How does a binder grip a site made largely of small residues, loop backbone and a few greasy side chains? It has to cover nonpolar surface without stranding polar groups that would otherwise bond to water. That is the problem posed by the cystatin domain of cysteine proteinase inhibitor 1 from rice (Oryza sativa subsp. japonica).

The target sequence: GGVEPVGNENDLHLVDLARFAVTEHNKKANSLLEFEKLVSVKQQVVAGTLYYFTIEVKEGDAKKLYEAKVWEKPWMDFKELQEFKPVD

The starting design, a helical minibinder of 66 residues: DEEEKLELVEEAYEAMREETMRELLAFVREKGLSRKEFRYYYREFERHMRAKRREMLEEAEEALEQ

Co-folded model of the target and the binder:
Amino acid sequence: GGVEPVGNENDLHLVDLARFAVTEHNKKANSLLEFEKLVSVKQQVVAGTLYYFTIEVKEGDAKKLYEAKVWEKPWMDFKELQEFKPVD
Amino acid sequence: DEEEKLELVEEAYEAMREETMRELLAFVREKGLSRKEFRYYYREFERHMRAKRREMLEEAEEALEQ
Repeated sequence: GGVEPVGNENDLHLVDLARFAVTEHNKKANSLLEFEKLVSVKQQVVAGTLYYFTIEVKEGDAKKLYEAKVWEKPWMDFKELQEFKPVD
Repeated sequence: DEEEKLELVEEAYEAMREETMRELLAFVREKGLSRKEFRYYYREFERHMRAKRREMLEEAEEALEQ
């Protein structure tokens, strides 16, 4: 199906996935973004779930928005950051 | 017609369910999961498949309402 809003940005599992996205980005990009807030979530059910997060992070003293794409297959303890980019 | 479209959805769902089950069982075999661990991941599998079925049926119903 298509991409659907989830509407539960306070869901602990979704927040944990968003934190994972920031942590993985920091490792890959050798950066120091600090997760601040999960702003919004959209999802697409595929083989697993493809989440489209909008995440507020802190870089130094500045707050910035990023979009992250995370693929999860919970039945096999799998998650993978597929995209992490700034919102302009 | 409506009945044919819904039958196609059920067939697609069952195919996805079978593929996802194969992934779960390969994971169980690879990690040597205990019965308790298997039950946890089986619940995750079922939760996912229920959400997938619901999404597919909602899409089919929306298409029929045009």

All structures and outcomes here are computed predictions, plausible but untested by experiment. Each variant is made from the running best and compared with it, and mutations are always in the binder.

## Asparagine at 41

What does Y41->N do in helix 2? It is predicted to be neutral, so the starting design stays. The binder has no reliable placement on the target with either the aromatic ring or the small amide, leaving no contacts to compare.

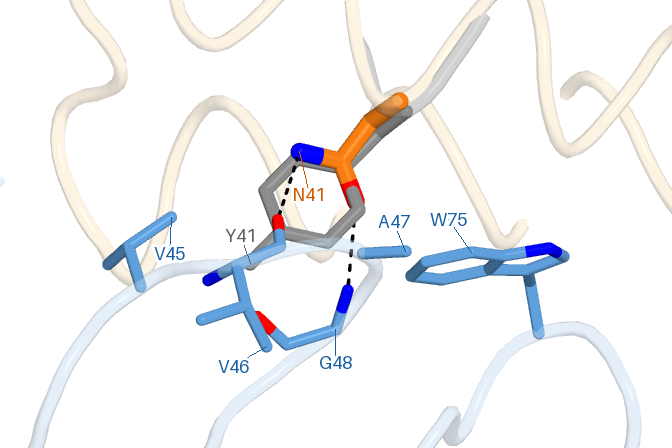
Y41->N near target V45 to G48 and W75, with the old binder laid onto the new pose, the old side chain gray, the new one orange and target residues blue. Here and below, any dashes link polar atoms that lie close in one sampled model; the text counts only contacts that most of the models share.

## Serine at 55

And E55->S, farther along that helix? This variant scores above the start and becomes the running best. The binder now settles into a defined position, where the serine hydrogen-bonds to the backbone of target G1. A short, neutral hydroxyl probably fits against this backbone more easily than a long, charged glutamate.

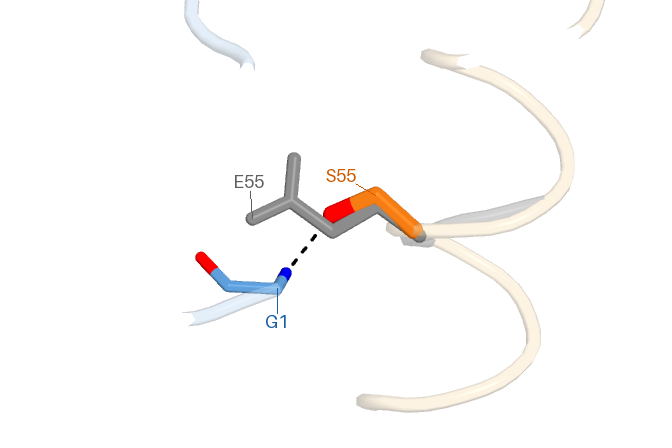
E55->S beside target G1, with the old binder laid onto the new pose.

## Glycine at 24, aspartate at 55

How does L24->G fare with S55->D? The pair is predicted to be very harmful. Binder L24 had rested against target W75 while S55 bonded to target G1, and now no dependable pose emerges. Aspartate cannot donate a hydrogen bond as serine does, which may matter, though glycine also removes packing.

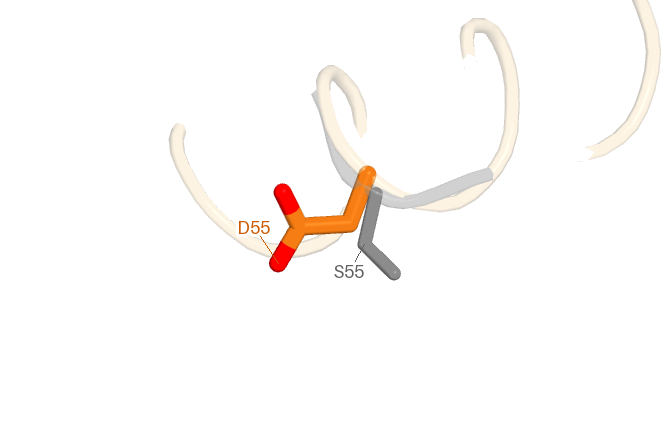
S55->D, with the old binder superimposed on the new pose.

## Lysine at 41, leucine at 44

What about Y41->K and E44->L? Together they score far below the running best. The tyrosine had covered target W75 and D77, and the glutamate had leaned on target P74. The variant has no clear docking position, so its contacts cannot say which mutation is responsible.

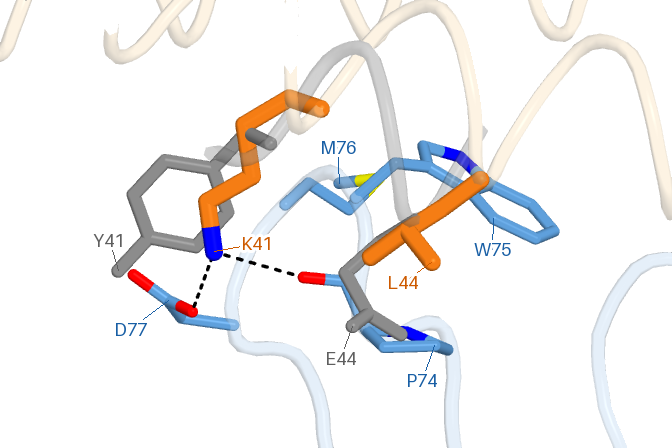
Y41->K and E44->L by the target loop from P74 to D77.

## Lysine at 41, asparagine at 48

What if Y41->K comes with H48->N instead? This is predicted to be deleterious. The lysine forms a salt bridge with target D77 and bonds to the backbone of P74, while the asparagine keeps histidine's bond to target G48. However, binder E23 loses its hold on target W75 and M76. New polar contacts may not repay what is disturbed elsewhere.

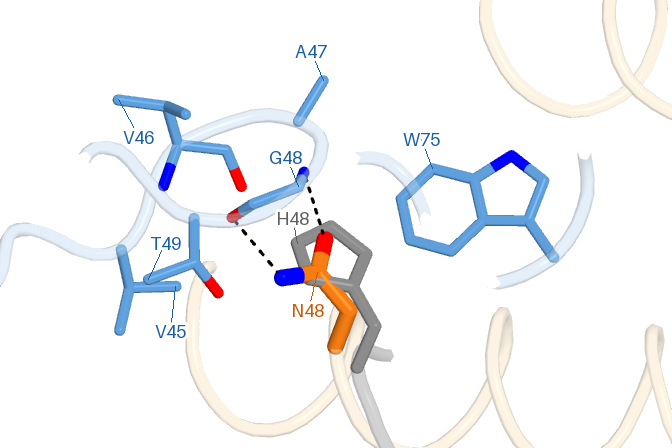
H48->N among target V45 to T49 and W75.

## Glycine at 12, leucine at 52

Where do A12->G and K52->L leave the design? They are predicted to be helpful, and both carry forward. Leucine lies against target V45 as lysine did, plausibly suiting that nonpolar surface better, and binder M16 now reaches target A47. Position 12 makes no lasting target contact, but its contribution cannot be separated out.

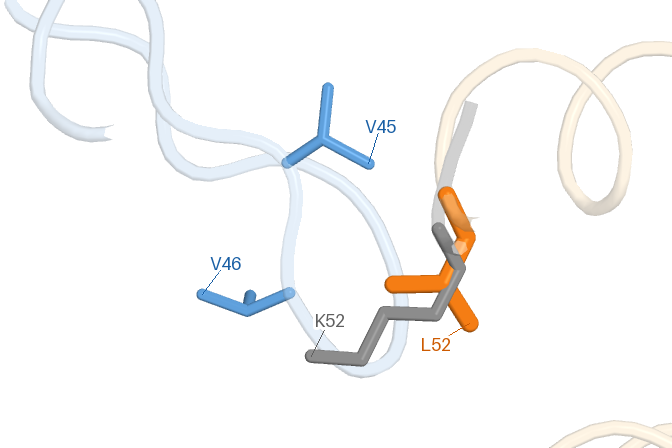
K52->L next to target V45 and V46.

## Mutations at 18, 27, 41 and 44

What comes of combining E18->A, F27->Y, Y41->N and E44->L? The variant scores above the running best and replaces it. Asparagine adds a hydrogen bond to the backbone of target W75, and leucine covers both P74 and W75, where glutamate met only P74. Binder Y27 keeps target M76 but gives up D77, and position 18 stays off the interface.

A closer fit around target W75 may outweigh its lost contacts with binder E23, though no single mutation can take the credit.

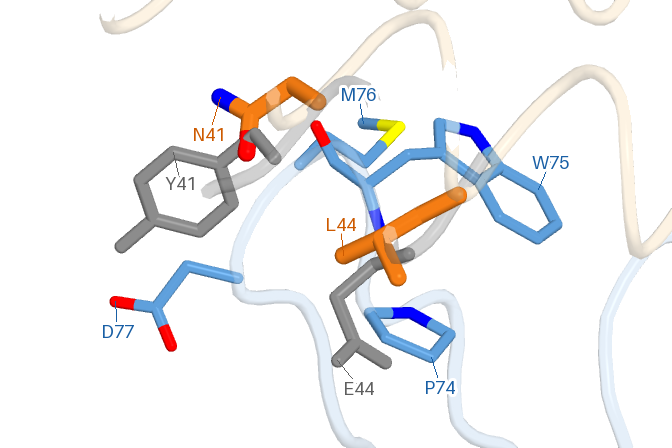
Y41->N and E44->L against target P74, W75, M76 and D77.

## Mutations at 24, 41, 44 and 55

How does the design respond to L24->G, N41->Y, L44->Q and S55->A? The set is predicted to be strongly deleterious. It removes the side chains that bonded to the backbone of target W75 and G1, along with leucines that flanked W75. The binder no longer finds a convincing pose, perhaps because so many supports go at once.

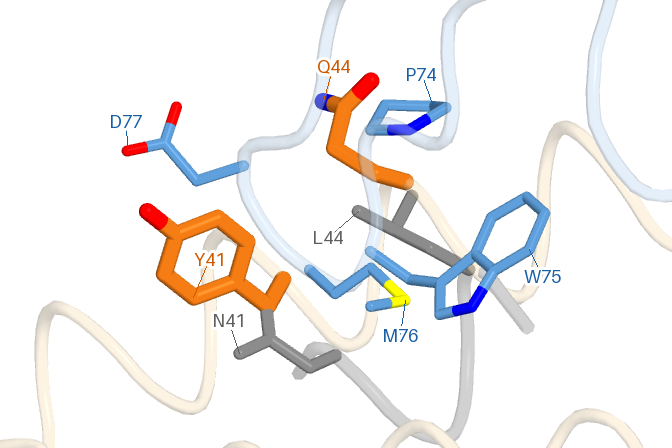
N41->Y and L44->Q near target P74 to D77.

## Phenylalanine at 27

Does removing a hydroxyl with Y27->F matter? The mutation is predicted to be harmless but no gain, so tyrosine stays. Either ring sits against target M76. Phenylalanine also touches target D77, while binder N41 loses its backbone hydrogen bond. The ring appears to be the useful part here.

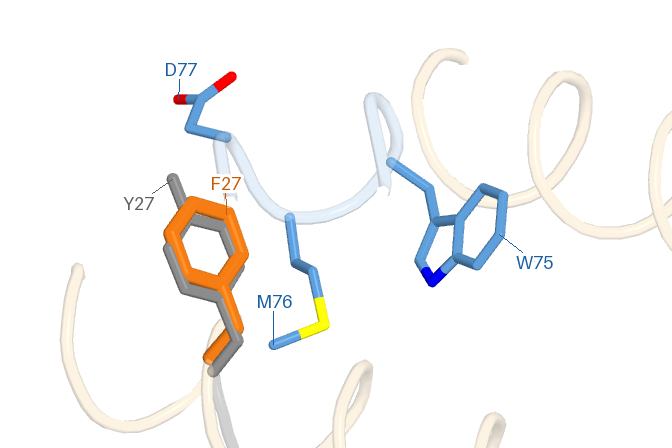
Y27->F beside target W75, M76 and D77.

## Glycine at 24, phenylalanine at 27

What happens when L24->G joins Y27->F? The variant scores about level with the running best and is not kept. Glycine only grazes target W75 and M76, whereas leucine packed against W75. Since Y27->F alone is also neutral, the leucine seems dispensable in this setting, hinting that the earlier losses involving L24->G owe more to its companions.

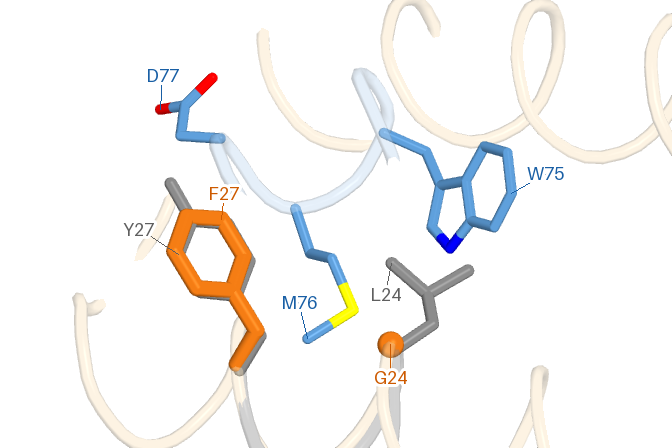
Y27->F and L24->G with target W75, M76 and D77.

## Mutations at 27, 41, 44 and 51

What is the effect of Y27->V, N41->L, L44->V and A51->Y? They score far below the running best, and the binder's placement becomes uncertain. The valines offer less reach toward target P74, W75 and M76, and leucine cannot make asparagine's hydrogen bond. Tyrosine may also crowd target V45, which alanine only brushed. Any of these could contribute.

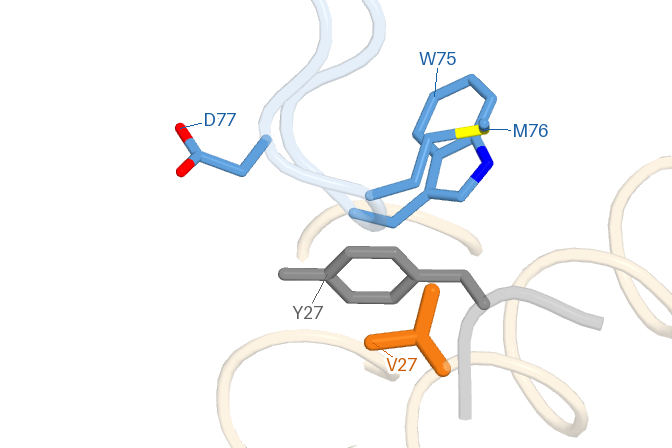
Y27->V near target W75, M76 and D77.

## Phenylalanine at 41, lysine at 48

How do N41->F and H48->K compare with the running best? They are predicted to be very harmful, leaving no settled pose. Binder H48 had bonded to the backbone of target V46 and G48, and N41 to that of W75. Phenylalanine has no polar group to offer, and a flexible, charged lysine is probably a poor stand-in for histidine.

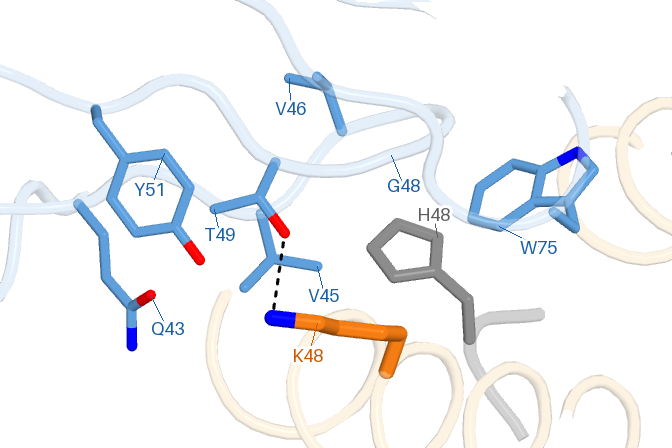
H48->K amid target residues including V45, V46, G48 and W75.

## Isoleucine at 24, serine at 48

What follows from L24->I with H48->S? This pair scores far below the running best. Isoleucine still meets target W75, as does the serine, which also keeps the bond to target G48. But the bond to target V46 disappears, and binder E23 and L52 lose contact with target M76 and V45, respectively. Serine may be too short to span this stretch of backbone.

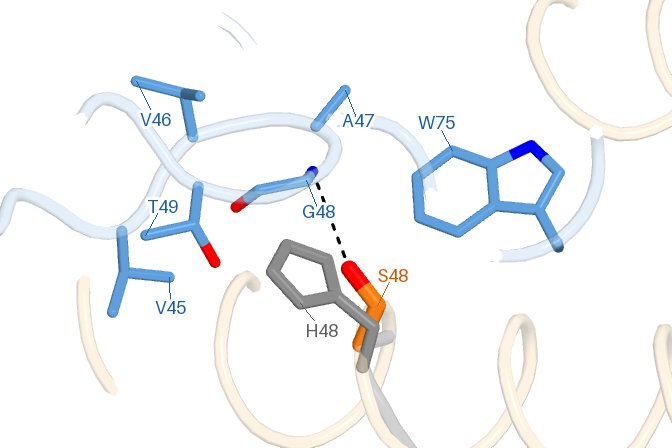
H48->S facing target V45 to T49 and W75.

## Methionine at 41, tryptophan at 45

What do the larger side chains of N41->M and F45->W bring? Their combined effect is predicted to be neutral, and neither is adopted. Both still lie against target W75. The backbone bond from position 41 goes, while binder Y27 gains a hydrogen bond to target D77, possibly balancing the loss.

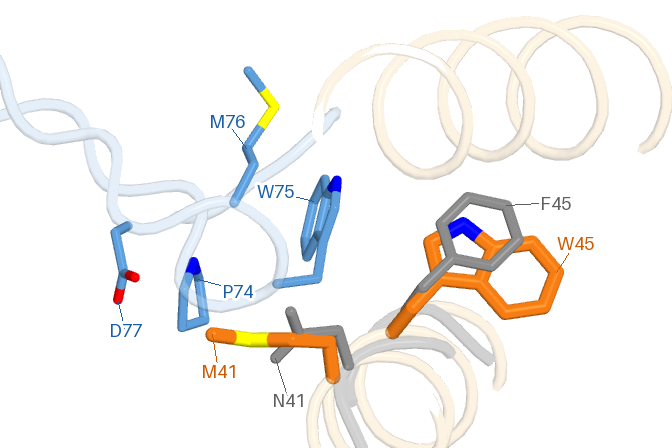
N41->M and F45->W around target P74 to D77.

## Valine at 41, methionine at 48

And the nonpolar pair N41->V and H48->M? It is predicted to be severely deleterious, with no trustworthy pose. Neither side chain can reproduce the old hydrogen bonds to target V46, G48 and W75. Because the previous variant manages without the bond from position 41, suspicion leans toward position 48, although valine may also fit poorly.

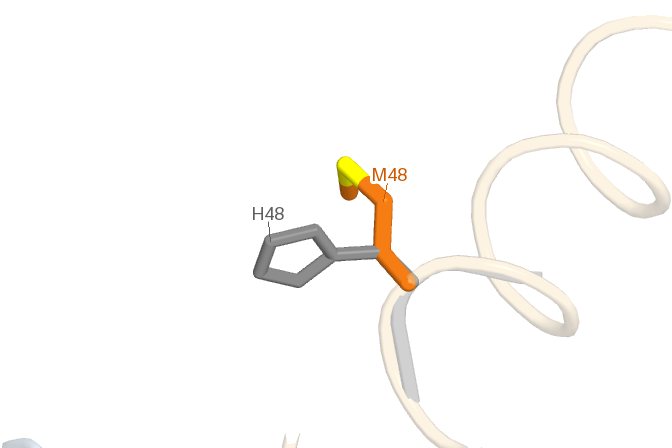
H48->M, with the old binder overlaid on the new pose.

## Phenylalanine at 52, threonine at 58

How do L52->F and E58->T turn out? The variant scores below the running best. Phenylalanine touches target V45 and V46 just as leucine does, and threonine drops a glancing contact with target G1. Binder S55 also loses target V45, while Y27 gains a bond to target D77. These modest shifts do not clearly explain the decline.

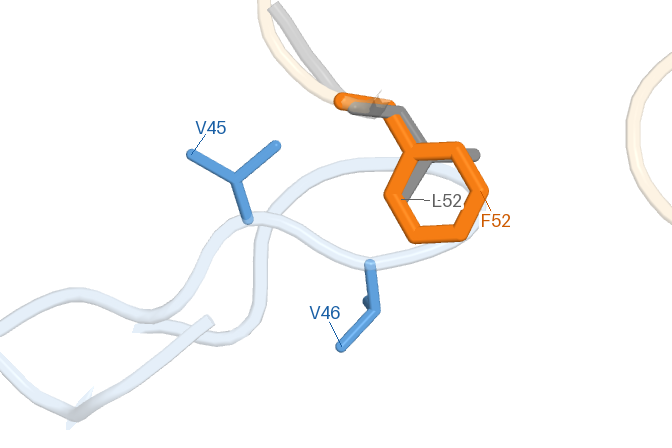
L52->F against target V45 and V46.

## Methionine at 45, asparagine at 48

What does F45->M do alongside H48->N? The pair is predicted to be beneficial and gives a new running best. Asparagine preserves histidine's bonds to the backbone of target V46 and G48, methionine keeps the contact with W75, and binder M49 now meets target A47.

Slimmer side chains may let the helix seat more snugly. H48->N also appears in the earlier losing variant with Y41->K, so its neighbors probably matter.

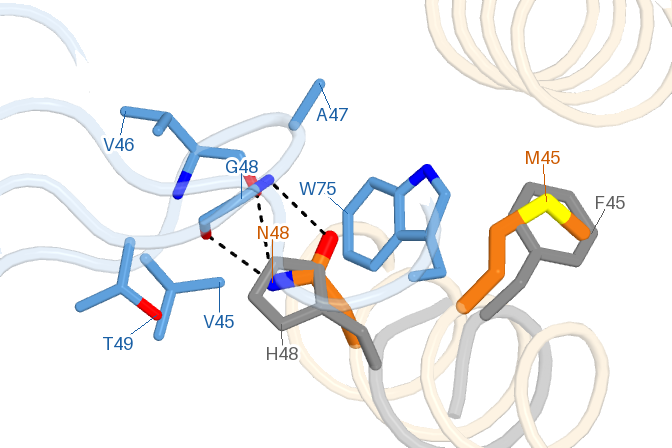
H48->N and F45->M with target V45 to T49 and W75.

## Lysine at 44, valine at 51

Do L44->K and A51->V change the picture? They are predicted to be neutral, so the running best stands. Lysine covers target P74 and W75 as leucine does, presumably with its hydrocarbon stem, and valine takes over alanine's contact with target V45. Binder Y27 gains a bond to target D77 as N41 loses its bond to W75.

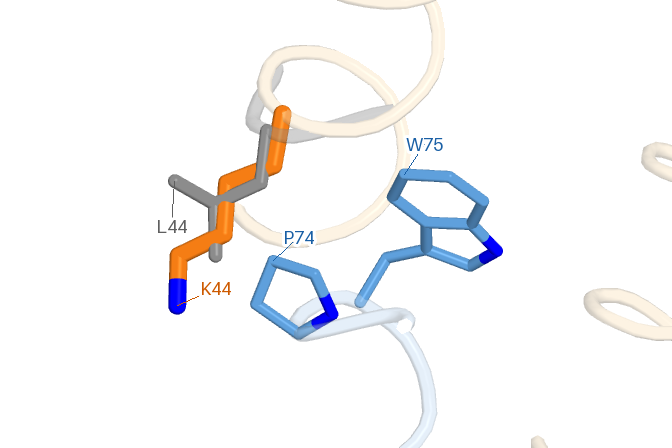
L44->K beside target P74 and W75.

## What this target wants

The best design overall is the variant that adds F45->M and H48->N, having inherited A12->G, E18->A, F27->Y, Y41->N, E44->L, K52->L and E55->S. It scores far above the start, and its interface is predicted with confidence.

Its sequence: DEEEKLELVEEGYEAMRAETMRELLAYVREKGLSRKEFRYNYRLMERNMRALRRSMLEEAEEALEQ

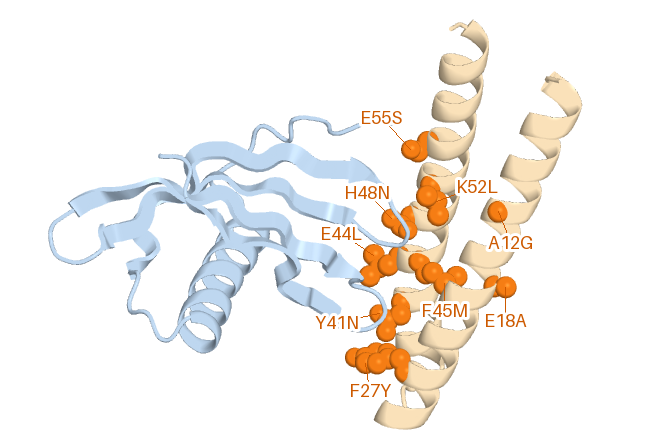
The final complex, with the target pale blue, the binder pale orange and side chains that differ from the start as orange spheres.

The predictions favor neutral polar side chains that reach the target's backbone. Serine at binder position 55, the only gain traced to a single mutation, bonds to target G1. Asparagine or histidine at 48 bridges target V46 and G48. Asparagine at 41 bonds to target W75, though methionine is tolerated there alongside F45->W.

Around these bonds, the predictions favor nonpolar cover. Binder T20, L24, L44 and M45 surround target W75, with some latitude at 24, 44 and 45. An aromatic ring at 27 lies on target M76, and binder E23 forms a salt bridge with target K73. Methionine at 49, a small residue at 51 and leucine at 52 cover target V45 to A47.

The choices to avoid are less certain, since each comes with other mutations. The predictions argue against aspartate or alanine at 55, against serine, lysine or methionine at 48, against lysine at 41, and against aromatic rings at 51 or 52. Above all, they discourage stripping several backbone hydrogen bonds from the interface at once.